Fitting a nanobody to a strand edge and a helix on a UPF0033 domain

A strand edge beside a helix poses a mixed chemical problem: backbone groups need hydrogen-bond partners, greasy side chains need cover, and nearby charges need accommodating. That was the site on this target, a UPF0033 domain-containing protein. Every structure and outcome here was computed, and nothing was measured in an assay.

Target: MTKYSLDVTGEICPYPLMLTKQKMGTLTTGDQLVVMVDYAKSVEDIPRWAKEEGHSVVAISEVGGTQWEIVLEKV

Starting nanobody: QVQLVESGGGLVQAGGSLRLSCAASGRSFSRLLMGWFRQAPGKERESVAAINKNGDSTHYADSVKGRFTISRDNSKNTVYLQMNSLKPEDTAVYYCAADYGVSLSDLGNFLYWGQGTQVTVSS

Predicted complex (target, then binder):
């Protein structure tokens, strides 16, 4: 189990979700990905996509008022 | 979305120096963590050096510390590896890699890779 990061702050549709899909595709079961976003729609879109794919949404945290961290686990 | 092209490889005598360059094209170079990796025949690919997007933090493999220096020029979309005091065991194909990660401690999984450039160090 390894924890990776993906900083997509400054990105808007479609890139935050697109890059999350790309990075999750490179991971092995049990790995975690910390996705850093500052586009509010991503906080809805990324967890929804992850759940649809059967992955776990471990945490969603607000950071600094304008950013969020979304922790996903590859299942 | 990002293409990486390495250059500067070649044949050099032990004790010599080479400077590798990696030209990036595509979007968002200034947002990318960059790294150099190498793979010798019969061995697994290993990390050599990495540099964060701002260039203010670097990481080096123990085997190259003090001899190799990674740097970047965001105005030219280029990352460099200055290799000094080269040894025959540095012989490998060197790859440039890029990722949207923030930590230099998790270098095991990069999104973008170059084709590689051969470095051969003769004794």
């Amino acid at each position: 189990m390894t924890k990776y990061s993906l900083d997509v702050t400054g990105e808007i549709c479609p890139y935050p979700l697109m890059l999350t899909k790309q990075k999750m595709g490179t991971l092995t079961t049990g790995d975690q990905l910390v996705v850093m976003v500052d586009y509010a729609k991503s906080v809805e879109d990324i967890p929804r996509w992850a759940k649809e794919e059967g992955h776990s949404v471990v945490a969603i945290s607000e950071v600094g008022g304008t950013q969020w961290e979304i922790v996903l686990e590859k299942v | 979305q990002v293409q990486l092209v390495e250059s500067g490889g070649g044949l050099v005598q032990a004790g010599g120096s080479l400077r590798l360059s990696c030209a990036a094209s595509g979007r968002s170079f200034s947002r990318l963590l960059m790294g150099w990796f190498r793979q010798a025949p019969g061995k697994e690919r290993e990390s050599v050096a990495a540099i964060n997007k701002n260039g203010d933090s670097t990481h080096y493999a123990d085997s190259v510390k003090g001899r190799f220096t990674i740097s970047r020029d965001n105005s030219k979309n280029t990352v460099y590896l200055q290799m000094n005091s080269l040894k025959p065991e540095d012989t490998a194909v060197y790859y440039c890699a890029a990722d949207y990660g923030v930590s230099l401690s998790d270098l095991g999984n990069f999104l973008y890779w170059g084709q590689g450039t051969q470095v051969t160090v003769s004794s």

Numbering runs sequentially along each chain, without an antibody scheme. The binder began with CDR3 lying along the strand and helix, while CDR1 and CDR2 reached acidic residues. Each round edited the best design so far, called the parent.

Round 1 changed arginine 27 to tyrosine, serine 28 to alanine and leucine 111 to aspartate. Binder Arg27 had paired with target Glu11 and touched Tyr15, Ser28 grazed Glu11, and Leu111 rested on target Gln22 and Lys23. Predicted binding weakened sharply, with no reliable pose. Losing both a salt bridge and nonpolar cover was a plausible cause.

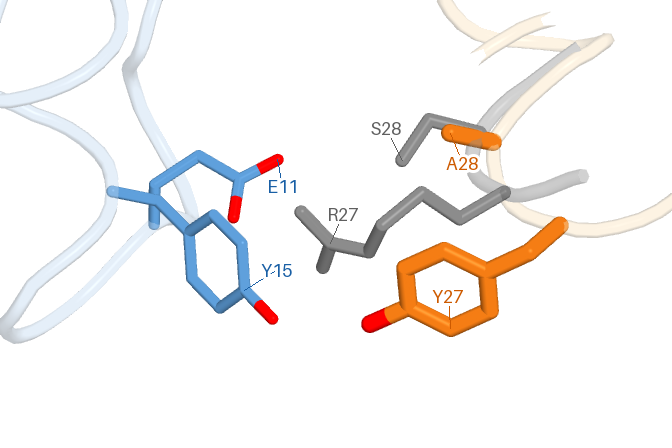
Arginine 27 to tyrosine and serine 28 to alanine, overlaid on the parent's pose near Glu11 and Tyr15, with old side chains gray, new ones orange and target residues blue. These views use one predicted model apiece and draw its polar contacts as dashes; some don't hold up in repeat predictions, and the text doesn't count them.

Round 2 tried serine 103 to threonine, asparagine 109 to proline and leucine 111 to glutamate. Binder Ser103 had brushed target Ser5, Asn109 hydrogen-bonded to target Lys23 and Thr26, and Leu111 lay against the helix. Modelled engagement faded badly, leaving the placement uncertain. Proline lacks a backbone NH, and position 111 had again turned acidic; either might have hurt.

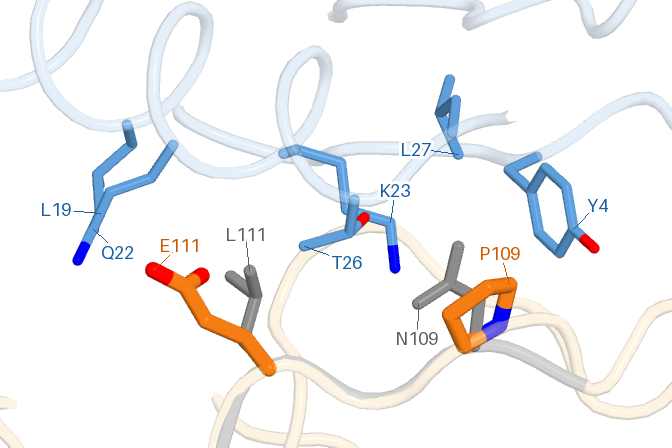
Asparagine 109 to proline and leucine 111 to glutamate, overlaid on the parent's pose near target Gln22, Lys23 and Thr26.

Round 3 changed serine 28 to glycine, glycine 101 to leucine and valine 102 to isoleucine. The first two had skimmed target Glu11 and Ser5, respectively, while binder Val102 made a backbone hydrogen bond to Ser5 and touched target Asp7 and Met36. Binding was expected to fall steeply. No dependable pose emerged, perhaps because added bulk crowded the strand.

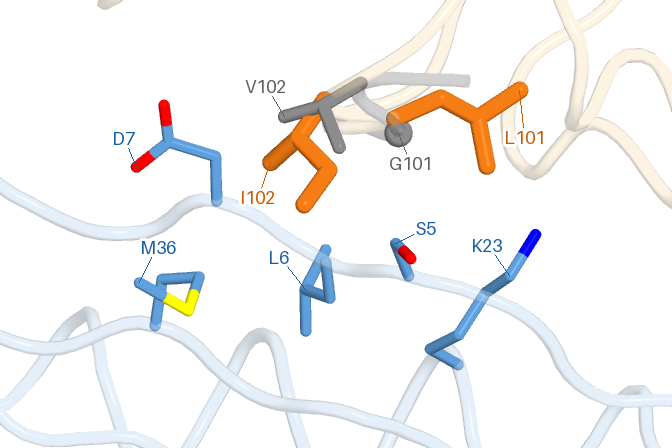
Glycine 101 to leucine and valine 102 to isoleucine, near target Ser5, Asp7 and Met36.

Round 4 tried tyrosine 100 to leucine and tyrosine 112 to tryptophan. Binder Tyr100 had covered target Leu6 and Leu19 and paired backbones with Asp7; Tyr112 hardly reached target Leu19 and Gln22. The model favored the pair, which became the parent. Leu100 kept the Leu6 and backbone contacts while Trp112 took over Leu19, suggesting a better division of the greasy patch. Binder Arg31 also switched its salt bridge from target Glu11 to Asp7.

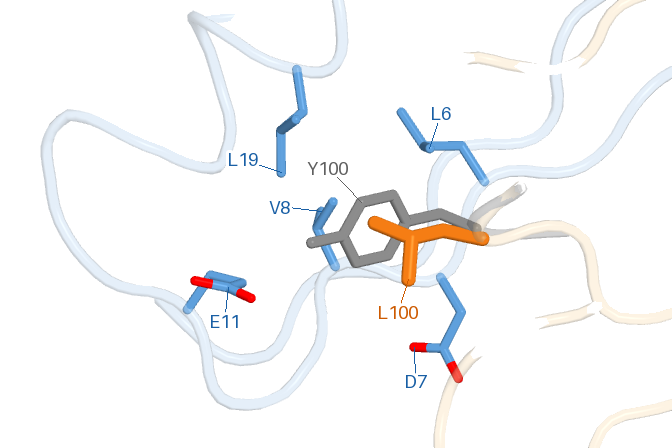
Tyrosine 100 to leucine, near target Leu6, Asp7 and Leu19.

Round 5 changed arginine 31 to valine, aspartate 99 to tyrosine and leucine 100 to lysine. These had held, respectively, target Asp7 and Thr9, Lys23, and Leu6 and the Asp7 backbone. Predicted binding dropped far below the parent's, without a trustworthy pose. Removing two salt bridges while putting charge beside a leucine probably cost too much.

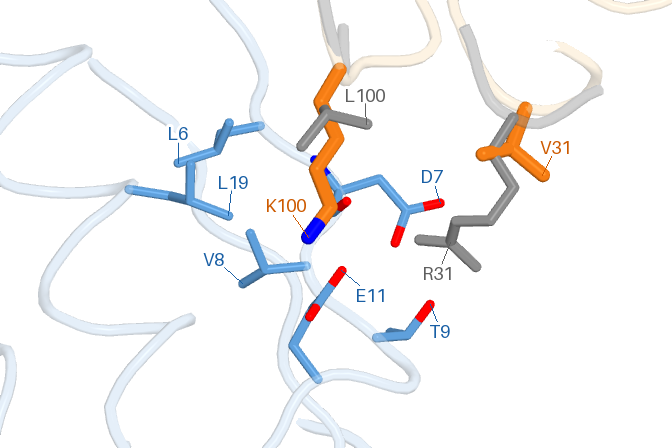
Leucine 100 to lysine and arginine 31 to valine, overlaid on the parent's pose near target Leu6, Asp7 and Thr9.

Round 6 tried glycine 101 to alanine, aspartate 106 to glutamate and asparagine 109 to methionine. Binder Gly101 had grazed target Ser5, Asp106 touched target Tyr4 and hydrogen-bonded to Ser5, and Asn109 contacted target Tyr4, Lys23, Thr26 and Leu27. Modelled engagement strengthened, and all three were kept. Glu106 and Val102 now pressed against target Ser5, while Met109 retained only the Lys23 backbone bond and Thr26 packing. A snugger strand fit may have outweighed the lost asparagine bonds.

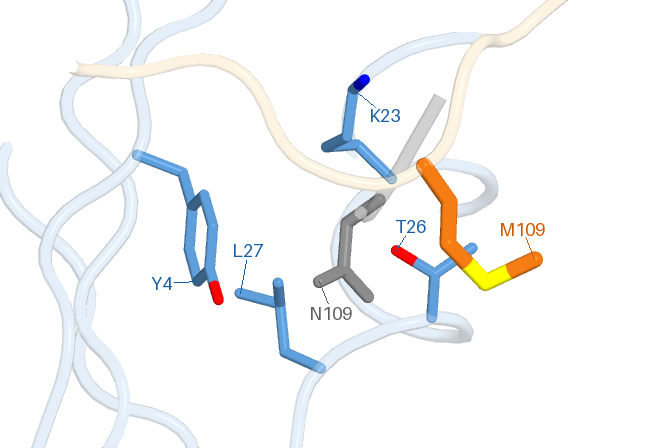
Asparagine 109 to methionine, near target Tyr4, Lys23, Thr26 and Leu27.

Round 7 changed leucine 100 to arginine, valine 102 to leucine and tryptophan 112 to tyrosine. The old residues had sat on target Leu6, Ser5 and Leu19, respectively. Binding was expected to decrease, so the parent stayed. Binder Arg100 gained a salt bridge to target Glu11 and Leu102 reached Asp7 and Met36, but packing on Leu6 and Leu19 fell away. The new contacts apparently could not repay that loss.

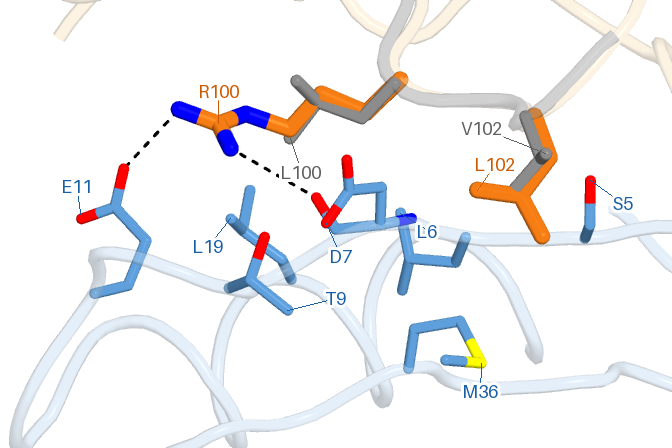
Leucine 100 to arginine and valine 102 to leucine, near target Leu6, Glu11 and Met36.

Round 8 tried methionine 109 to glycine and phenylalanine 110 to tyrosine. Binder Met109 had touched target Thr26 and bonded to Lys23 through its backbone; Phe110 had no consistent partner. The model saw about the same binding, and the parent stayed. Gly109 preserved the backbone bond, suggesting that the side chain there was dispensable.

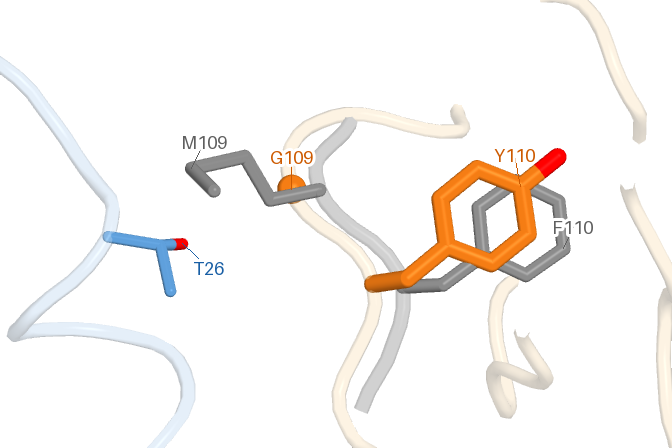
Methionine 109 to glycine and phenylalanine 110 to tyrosine, near target Thr26.

Round 9 changed serine 103 to asparagine, leucine 104 to valine and phenylalanine 110 to tyrosine. Only binder Ser103 had even brushed the target, at Ser5. Predicted binding improved, making this the parent. The new residues added no contacts, and binder Glu106 merely rearranged its bonding to target Ser5, so the contacts left the gain unexplained.

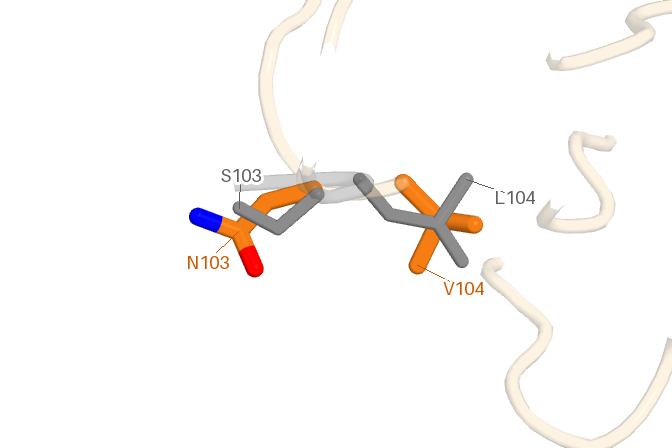
Serine 103 to asparagine and leucine 104 to valine, with no target residue close enough to draw.

Round 10 tried arginine 31 to glutamate and alanine 101 to glycine. Binder Arg31 had hydrogen-bonded to the backbone of target Thr9, and Ala101 skimmed Ser5. Modelled engagement fell heavily. Glu31 sat close to target Glu11 while position 101's contact was unchanged, making charge repulsion the likelier cause.

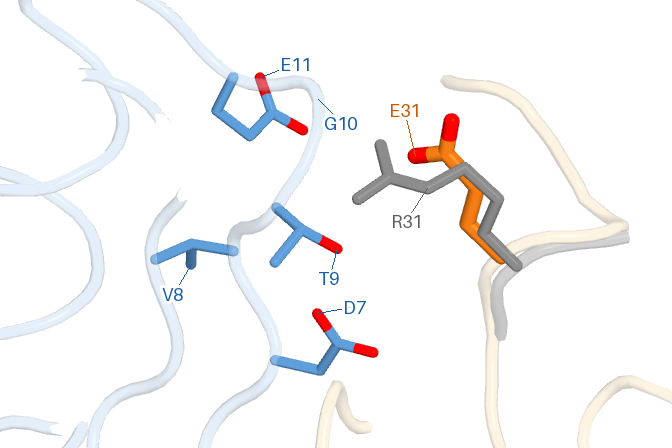
Arginine 31 to glutamate, near target Asp7, Thr9 and Glu11.

Round 11 changed methionine 109 to alanine and leucine 111 to phenylalanine. Both had made backbone bonds to the target helix, with binder Met109 resting on target Thr26 and Leu111 on Gln22 and Lys23. Binding was expected to decrease greatly. Ala109 kept its contacts, and Phe111 additionally reached target Leu6 and Leu19 but lost the Gln22 hydrogen bond. The rigid ring may have displaced the backbone.

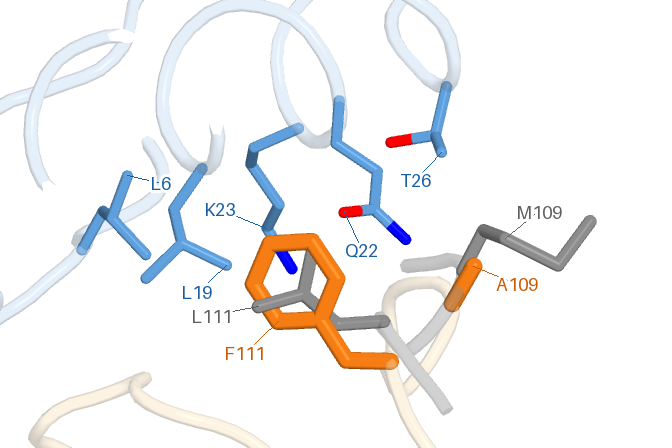
Leucine 111 to phenylalanine and methionine 109 to alanine, near target Leu6, Leu19, Gln22, Lys23 and Thr26.

Round 12 tried leucine 100 to valine and leucine 111 to phenylalanine. Binder Leu100 had held target Leu6 and Asp7, and Leu111 target Gln22 and Lys23. The model predicted much poorer binding and could not settle the pose. This added suspicion of the ring, though valine might also have been too short.

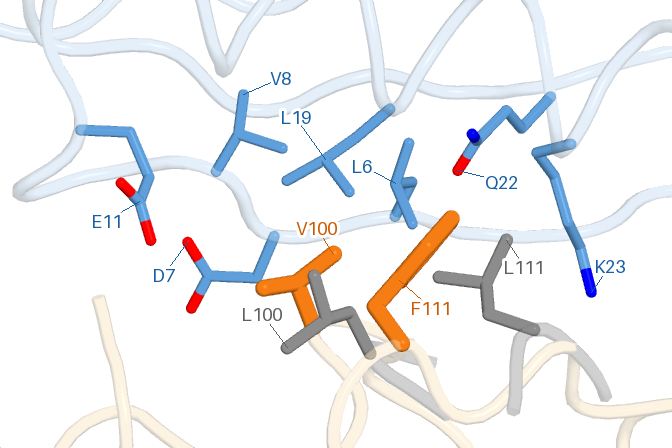
Leucine 100 to valine and leucine 111 to phenylalanine, near target Leu6, Leu19 and Gln22.

Round 13 changed methionine 109 to glycine and leucine 111 to methionine, replacing the side chains on target Thr26 and on Gln22 and Lys23, respectively. Predicted binding improved, and both were carried forward. Binder Gly109 made backbone bonds to target Lys23 and Thr26. Met111 added target Leu6 and Leu19 while keeping the Gln22 bond, and Trp112 settled onto Gln22. Methionine's flexibility plausibly allowed a fit that phenylalanine missed, though neither edit was tested alone.

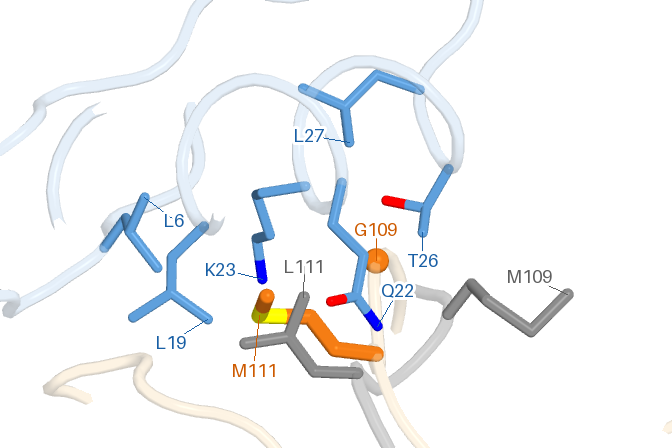
Leucine 111 to methionine and methionine 109 to glycine, near target Leu6, Leu19, Gln22, Lys23 and Thr26.

Round 14 tried arginine 27 to leucine, leucine 100 to proline and glycine 109 to serine. Binder Arg27 had paired with target Glu11, Leu100 held target Leu6, Leu19 and the Asp7 backbone, and Gly109 bonded to target Lys23 and Thr26. Modelled engagement collapsed, with no credible pose. The salt bridge was removed, and proline probably disrupted the strand pairing.

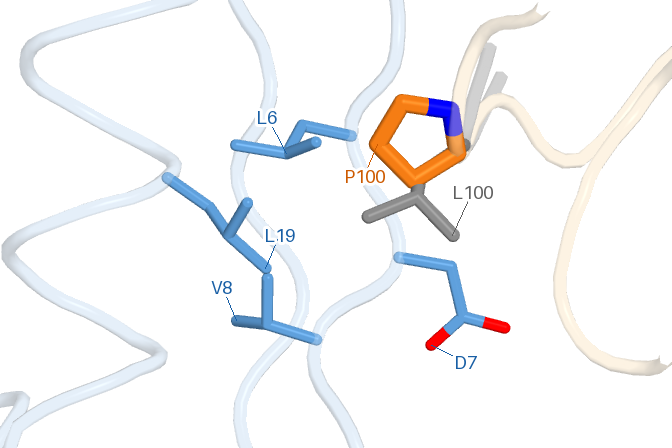
Leucine 100 to proline, near target Leu6, Asp7 and Leu19.

Round 15 changed alanine 101 to serine, tyrosine 110 to valine and tryptophan 112 to threonine. The first two had only light contacts around target Lys23, whereas binder Trp112 covered target Leu19 and Gln22. Binding was expected to drop sharply, and the pose became unreliable. Losing the large ring seemed the likeliest reason.

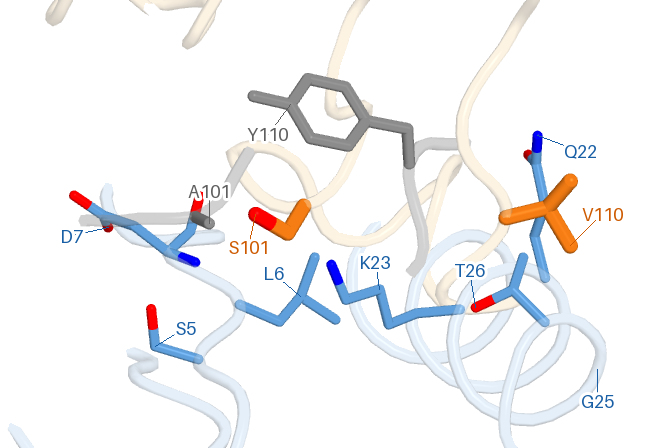
Alanine 101 to serine and tyrosine 110 to valine, overlaid on the parent's pose near target Ser5, Lys23 and Thr26.

Round 16 tried lysine 53 to arginine and glutamate 106 to aspartate. Binder Lys53, in CDR2, had scarcely reached target Asp7, while Glu106 lay on target Tyr4 and Ser5 and hydrogen-bonded to Ser5. The model predicted substantially weaker binding. Arg53 formed a salt bridge with Asp7, but Asp106 kept only its Ser5 side-chain bond, and binder Val102 lost its Ser5 packing. The shorter acid may have loosened the strand contact.

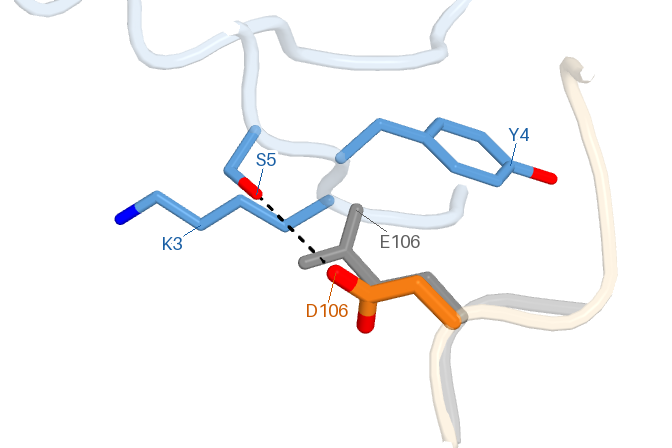
Glutamate 106 to aspartate, near target Lys3, Tyr4 and Ser5.

Round 17 changed glycine 108 to tyrosine and tryptophan 112 to methionine. Binder Gly108 had grazed target Tyr4 and Lys23, and Trp112 covered target Leu19 and Gln22. Predicted binding weakened greatly. Tyr108 gained contacts with target Tyr4, Thr26 and Thr28, but both Met112 and Met111 lost hold of target Leu19. Uncovering that leucine probably outweighed the peripheral gains.

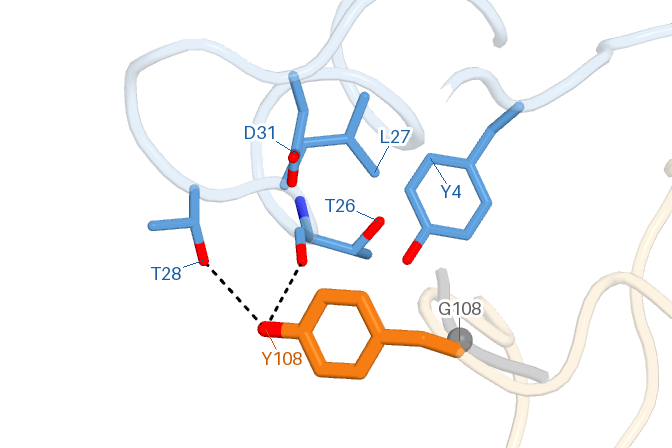
Glycine 108 to tyrosine, near target Tyr4, Thr26 and Thr28.

The best design came from round 13 and included the edits of rounds 4, 6 and 9. Its predicted binding was far better than the start's, with a confidently modelled interface.

Final nanobody: QVQLVESGGGLVQAGGSLRLSCAASGRSFSRLLMGWFRQAPGKERESVAAINKNGDSTHYADSVKGRFTISRDNSKNTVYLQMNSLKPEDTAVYYCAADLAVNVSELGGYMWWGQGTQVTVSS

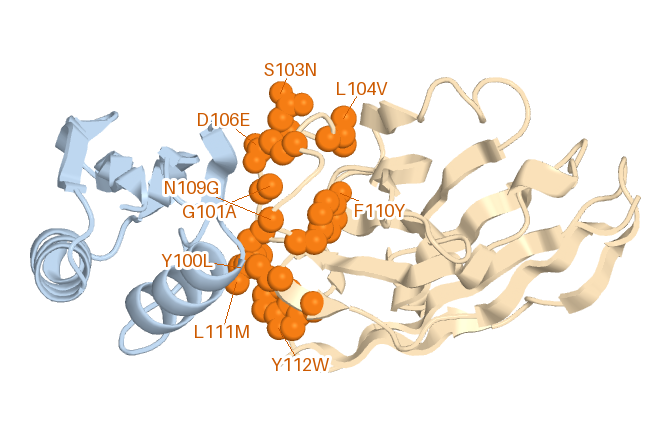
The final complex, with the target pale blue, the binder pale orange and side chains differing from the start as orange spheres.

For this target, the predictions favored nonpolar cover over Leu6, Leu19 and the adjoining helix, supplied by binder Leu100, flexible Met111 and broad Trp112. Along the strand, they favored backbone bonds from binder positions 100 and 102 to target Asp7 and Ser5, small Ala101, compact Val102, and the longer acid Glu106 against target Tyr4 and Ser5. Binder position 109 seemed to need its backbone more than a side chain. The favored designs also kept binder Arg27 and Arg31 by the target's acidic loop, and Asp99 opposite target Lys23.

With the caveat that edits always came in groups, the predictions argued against acid at binder position 31, charge at 100 or 111, proline at 100 or 109, phenylalanine at 111, and shrinking Trp112, even when other edits offered new salt bridges or hydrogen bonds.